Mutating a minibinder against YtxJ

The starting design was an 80-residue helical minibinder that sat against YtxJ, a bacillithiol system redox-active protein from Paenimyroides baculatum, using its first and third helices. All structures were computed, and the effect of each mutation was inferred from those models rather than measured.

Target sequence: MNWKVLENSNQIEEIKEASHNKLQLIFKHSTRCIISKMALKNFENDFLLHDVIDAYYLDLIDYRSISNEIADDFRITHQSPQILLIKDGKVVYNESHESIDANVLKEFV

Starting binder sequence: NNYTESEKLSELHRVIKATERGEVDEGMARKNAAQLVKMFSREDILQIIAFFEMKAEKSNPGVSKQFKQLASLLKERLAQ

The two are predicted to dock like this:
């Protein structure tokens, strides 16, 4: 799977802007958590929407401050792991933990 | 003990989903717990126990009982 890396606060506004033209996804991943590893693996196996969704990977060990900024900006309680789907500058869907399922994203395309 | 990470994570996911659906009797729960302990490190099993306890707390009574059973079985096997 071909992730864009979210490692810079400036990218949050870039993602919001891009979301007016193409759905944007943020996957928050904790690299030391077995549940997060499970969720990431399942998401990667099932995600097929590369042409219509830009997918960003956020490492929660290295970039917790960016995760907190996202939670504040979008008013979405931080979870680990968590996906956020962004359209027109707004989170239109979020899910966490074992409930993360890439197949649900088809409903938003 | 020669399991790939993909095999480990797939088995964990399967156990979680089967437990949520109520598709697991006590005998199968014991087999599932034994398999997880065989595949995962002690450190990972402690995380899995914490997750099952959280699921039990947030689930309806039937599903809650199932996750409590799995957590207890994992703890029992770690004590051995």
């Amino acid at each position: 799977m071909n992730w864009k890396v979210l490692e810079n606060s400036n990218q949050i506004e870039e993602i919001k802007e891009a979301s007016h033209n193409k759905l944007q996804l943020i996957f928050k991943h904790s690299t030391r958590c077995i549940i997060s590893k499970m969720a990431l693996k399942n998401f990667e196996n099932d995600f097929l929407l590369h042409d219509v969704i830009d997918a960003y990977y956020l490492d929660l060990i290295d970039y917790r401050s960016i995760s907190n900024e996202i939670a504040d900006d979008f008013r979405i309680t931080h979870q680990s792991p968590q996906i956020l789907l962004i359209k027109d500058g707004k989170v239109v869907y979020n899910e966490s933990h074992e409930s993360i399922d890439a197949n649900v994203l088809k409903e938003f395309v | 003990n020669n399991y790939t990470e993909s095999e480990k994570l797939s088995e964990l996911h399967r156990v979680i989903k089967a437990t949520e659906r109520g598709e697991v009797d006590e005998g199968m729960a014991r087999k599932n717990a034994a398999q997880l302990v065989k595949m995962f490190s002690r450190e990972d099993i402690l995380q899995i126990i914490a997750f099952f306890e959280m699921k039990a707390e947030k689930s309806n009574p039937g599903v809650s009982k199932q996750f409590k059973q799995l957590a207890s079985l994992l703890k029992e096997r770690l004590a051995q």

On binder helix 1, L9, L12, H13 and I16 gathered around target M38. Binder F40, in a loop, joined D44 and Q47 of helix 3 against target I34, while binder F51 lay on target I35. The target loop residue E98 was flanked by binder I16, E20, F51 and K55.

Trial 1. When L9Q+F40M+D44W+F51W was applied, predicted binding fell sharply. Binder L9 had rested on target I34, K37, M38 and K41, binder F40 and D44 on I34, and binder F51 on I35 and E98. The variant could not be placed reliably. A polar glutamine and bulky tryptophans may have suited this largely nonpolar patch poorly, but their effects could not be separated.

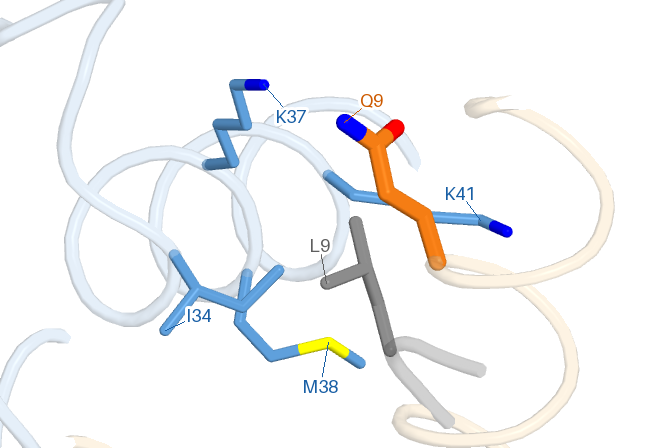
Binder L9Q beside target I34, K37, M38 and K41, with the old side chain gray, the new one orange and target residues blue. These views use one predicted model apiece and draw its polar contacts as dashes; only those that persist from model to model count as bonds in the text.

Trial 2. The E5K variant was predicted to bind about as well as the running best, still the starting design. On helix 1, E5 had only grazed target K37, and lysine found no lasting contact. The position seemed too peripheral for a charge reversal to matter.

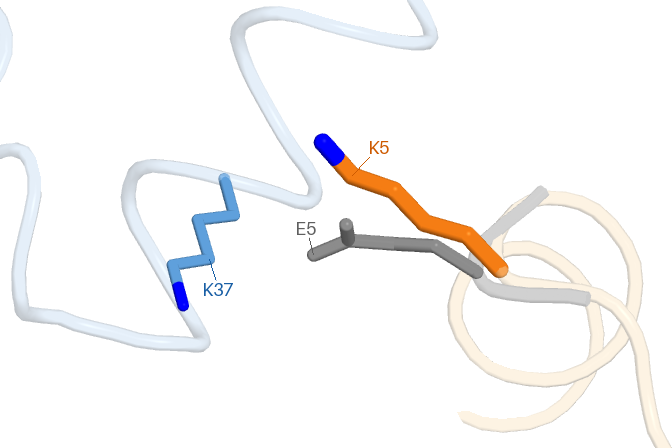
Binder E5K near target K37.

Trial 3. Introducing E20S+Q47M+F51W+K55S weakened predicted binding. Binder S20 removed a negative charge beside target E98, but S55 gave up a salt bridge to it. Binder M47 lost glutamine's hydrogen bonds to the backbone of target R32 and I34. Although binder W51 reached target H97 and binder L12 picked up I34, the lost polar bonds may have counted for more.

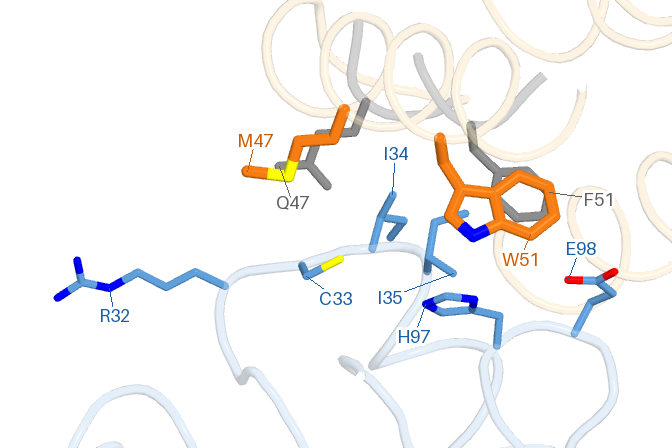
Binder F51W and Q47M with target R32, C33, I34, I35, H97 and E98.

Trial 4. Checked in silico, I16L looked like a wash. Both side chains lay against target M38 and E98 from helix 1, suggesting that either branching pattern could fill the space. Isoleucine stayed.

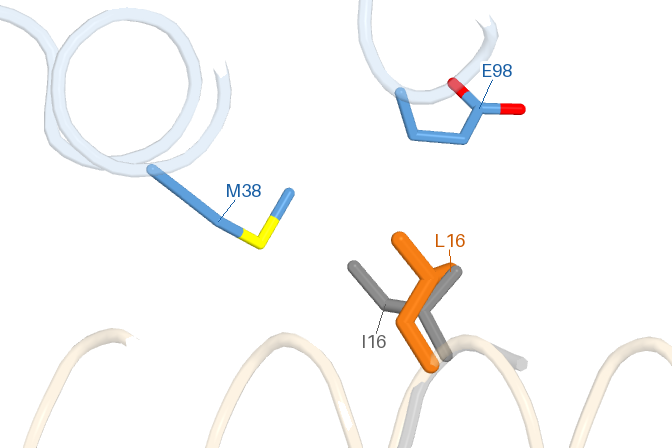
Binder I16L with target M38 and E98.

Trial 5. Variant E5V+S6A+L12F+F51M gave a large loss of predicted affinity. Binder E5 and S6 had merely brushed target K37 and K41, whereas L12 had covered target M38 and F51 had covered I35 and E98. Reshaping those closer contacts was the likelier cause, though no dependable complex emerged to show it.

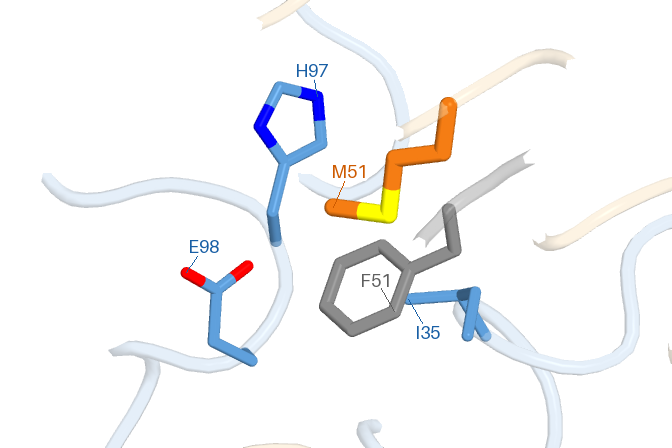
Binder F51M with target I35, H97 and E98.

Trial 6. When H13F was applied, predicted binding rose, and the variant became the running best. On helix 1, histidine had touched target M38 and N42, while phenylalanine touched only M38. The gain probably reflected a better chemical match, since a nonpolar aromatic ring suits methionine and is easier to remove from water than histidine.

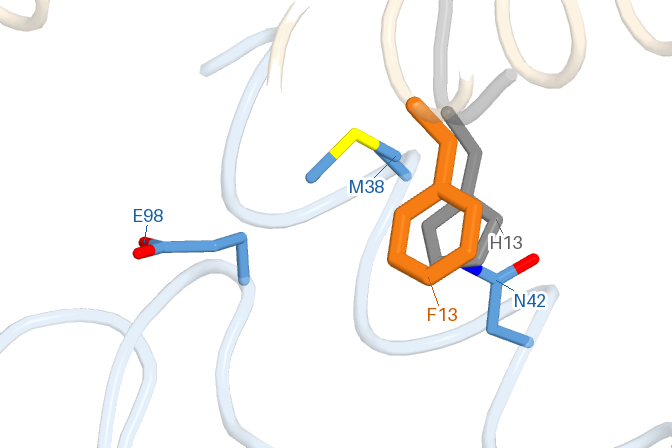
Binder H13F with target M38, N42 and E98.

Trial 7. The F13Y+L46E+K58Q+N60G variant was much like the running best in predicted binding and was not kept. Binder Y13 preserved an aromatic ring on target M38. The other positions, in helix 3 and a loop, made no consistent target contact before or after.

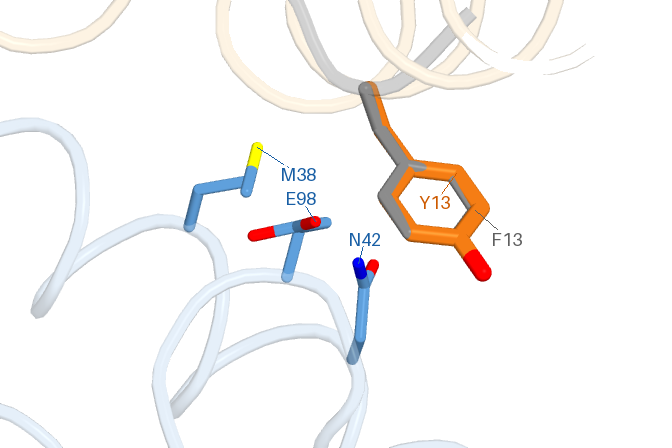
Binder F13Y with target M38, N42 and E98.

Trial 8. Introducing I16T+D44E+M54Q+K55F greatly weakened modelled binding. Binder T16 lost isoleucine's contacts with target M38 and E98, and binder E44 and Q54 only skimmed target I34 and H97, where their predecessors had packed. Binder F55 still touched E98 but could not form a salt bridge. Looser packing and the lost charge pair may both have contributed.

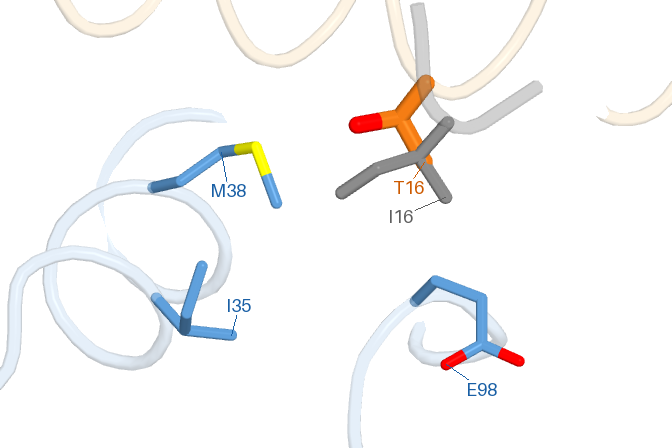
Binder I16T with target I35, M38 and E98.

Trial 9. Checked in silico, F13I looked like a downgrade. Isoleucine kept target M38 and added K41 and N42, and new contacts appeared elsewhere. However, binder I16 and E20 no longer met target E98, and binder Q47 lost its hydrogen bond to target R32. Replacing the flat ring with a branched side chain apparently shifted the fit, and a wider spread of contacts did not compensate.

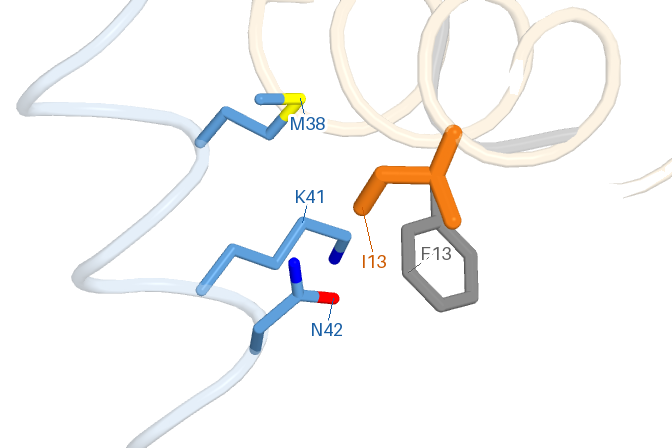
Binder F13I with target M38, K41 and N42, the old binder laid onto the new pose.

Trial 10. Variant Q47L gave a large loss of predicted affinity, and its position on the target became uncertain. From helix 3, glutamine had lain against target I34 and hydrogen-bonded to the backbone of R32 and I34. Leucine is similar in size, but its side chain cannot make such bonds. This single mutation therefore pointed to the glutamine amide as an anchor.

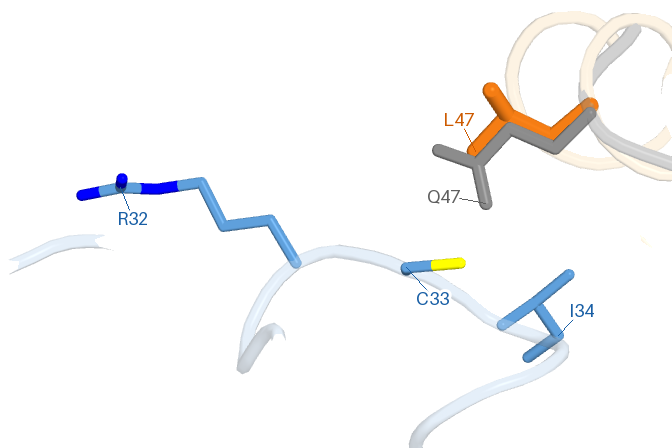
Binder Q47L with target R32, C33 and I34, the variant laid onto the earlier design's pose.

Trial 11. When E5I+K17R+E20R+K55I was applied, predicted binding dropped steeply, with no trustworthy arrangement of the complex. Binder E5 had been at the edge of target K37, while binder K17, E20 and K55 had all been near target E98. Isoleucine could not maintain the K55 salt bridge, a plausible cost, but the other mutations could also have been responsible.

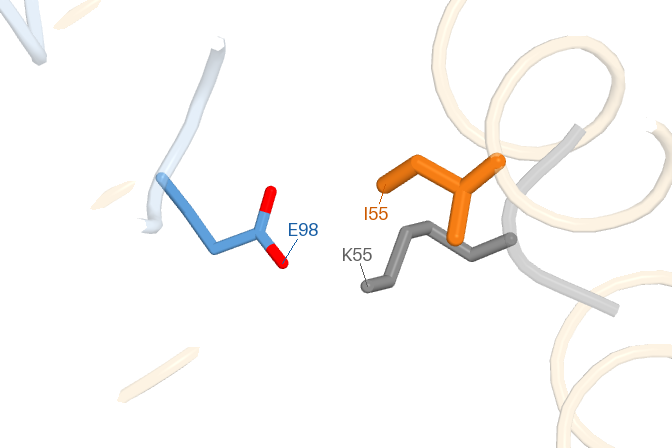
Binder K55I with target E98, the variant laid onto the earlier design's pose.

Trial 12. The L9T variant was roughly level with the running best in predicted binding and was set aside. The smaller threonine kept target M38 but let go of I34, K37 and K41, and binder I16, F51 and K55 also lost some packing. New contacts, from binder L12 to target I35 and from binder F13 to target A39 and E98, may have made up the difference.

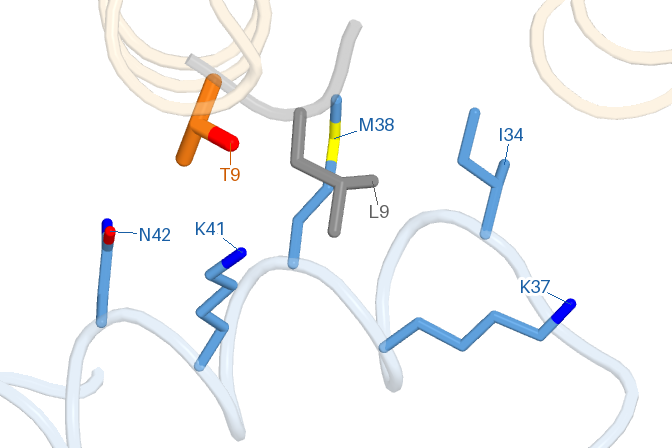
Binder L9T with target I34, K37, M38, K41 and N42.

Trial 13. Introducing E20K strengthened predicted binding, and it joined H13F in the running best. Glutamate on helix 1 had held a negative charge close to target E98. Lysine instead lay against E98, formed a salt bridge with it and hydrogen-bonded to target S99. Turning repulsion into attraction was the likely source of the gain.

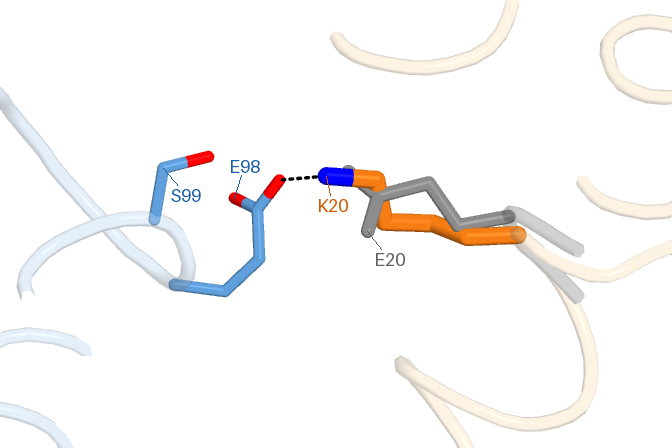
Binder E20K with target E98 and S99.

Trial 14. Checked in silico, S10N made little difference, and serine stayed. Both residues hydrogen-bonded from helix 1 to target K41, so one small polar side chain apparently served as well as the other.

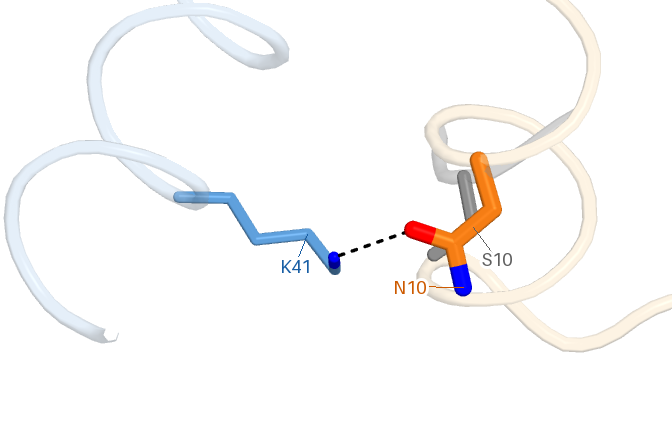
Binder S10N with target K41.

Trial 15. Variant S6D+K17M+F40L+S72A gave a gain in predicted affinity and became the running best. On helix 1, D6 settled against target K41, which serine had scarcely reached, and M17 gained a contact with target E98. Binder L40 kept the loop on target I34, while position 72 in helix 4 stayed out of the interface. The added packing and an acid near a lysine may have helped, but no mutation was tested alone.

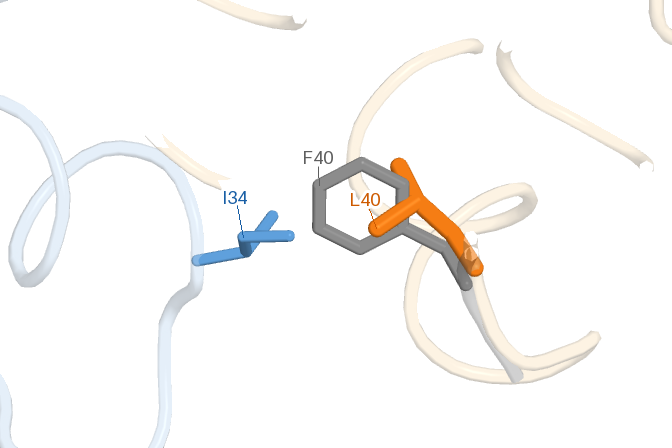
Binder F40L with target I34.

Trial 16. When L9V+D44S+F51L+M54F was applied, predicted binding went down. The shorter binder V9 lost target I34, and binder M17 lost E98. Binder S44 and L51 kept their predecessors' partners, F54 pressed more closely on target H97, and gains elsewhere included a salt bridge from binder E5 to target K37. These mixed changes did not identify a cause, especially as L9T had lost I34 without a clear penalty.

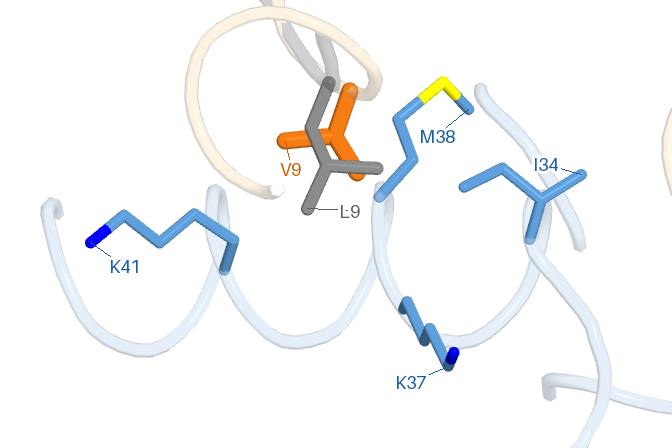
Binder L9V with target I34, K37, M38 and K41.

Trial 17. The F51I variant was predicted to bind more weakly than the running best. From helix 3, phenylalanine had spanned target I35 and H97, but isoleucine reached only I35. Binder L12 also picked up I35, which apparently did not replace the reach of the ring.

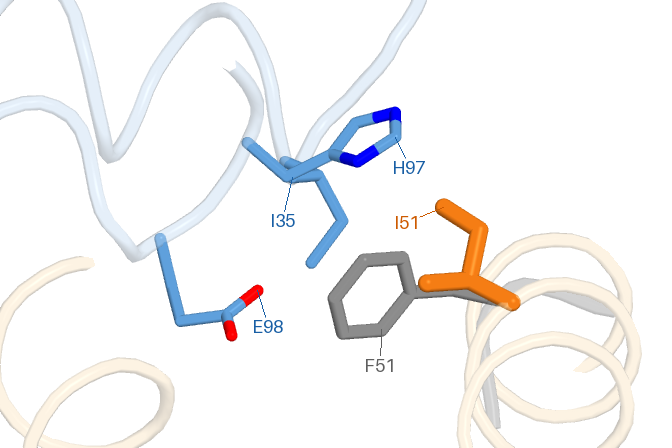
Binder F51I with target I35, H97 and E98.

Trial 18. Introducing D6Y+L12N+L40M+Q47E severely weakened predicted binding and left the binder without a reliable placement. Binder D6 had met target K41, L12 had covered I34 and M38, and L40 had touched I34. Asparagine probably suited that nonpolar surface poorly, and glutamate lacks the hydrogen-bond donor of binder Q47. The result agreed with Q47L, though it could not be assigned to one mutation.

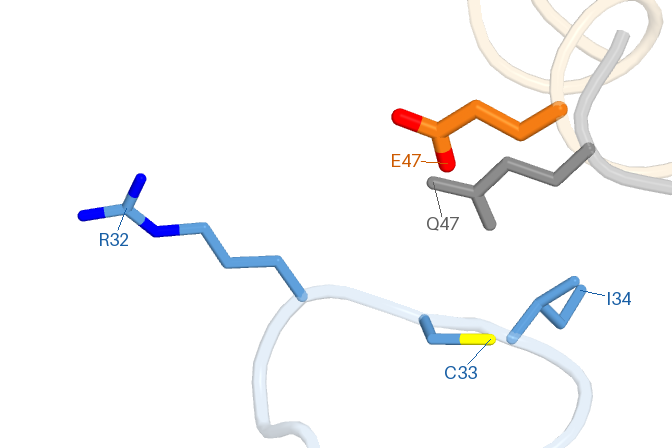
Binder Q47E with target R32, C33 and I34, the variant laid onto the earlier design's pose.

The best design overall came from trial 15 and carried S6D+H13F+K17M+E20K+F40L+S72A. Its interface was modelled with confidence, and its predicted binding was far better than that of the starting design.

Final binder sequence: NNYTEDEKLSELFRVIMATKRGEVDEGMARKNAAQLVKMLSREDILQIIAFFEMKAEKSNPGVSKQFKQLAALLKERLAQ

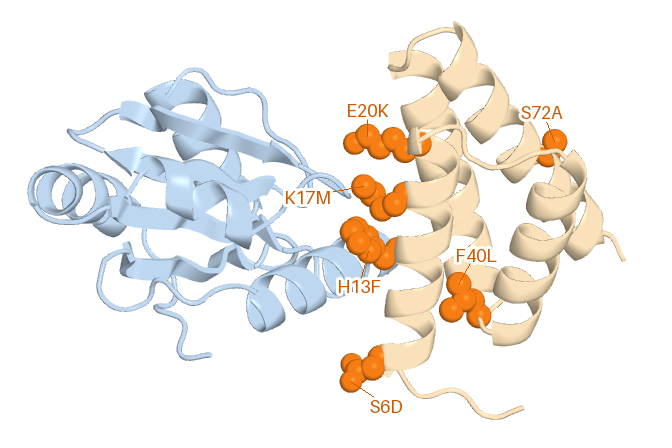
The final complex, with the target pale blue, the binder pale orange and side chains that differ from the start as orange spheres.

Taken together, the predictions favored a nonpolar cover for target I34, I35 and M38, supplied by binder L9, L12, F13, I16, L40, I48 and F51. Phenylalanine outperformed isoleucine both at binder position 13, against target M38, and at 51, between target I35 and H97. There was some latitude elsewhere in the binder, with threonine tolerated at 9 and leucine at 16.

Around that patch, the predictions favored glutamine at binder position 47 to bond with the target backbone at R32 and I34, and lysines at 20 and 55 to pair with target E98, although K55 was never changed alone. Small polar or acidic side chains at binder positions 6 and 10 were compatible with target K41. The models argued against removing the amide of binder Q47, placing a negative charge beside target E98, or replacing several central packing residues at once.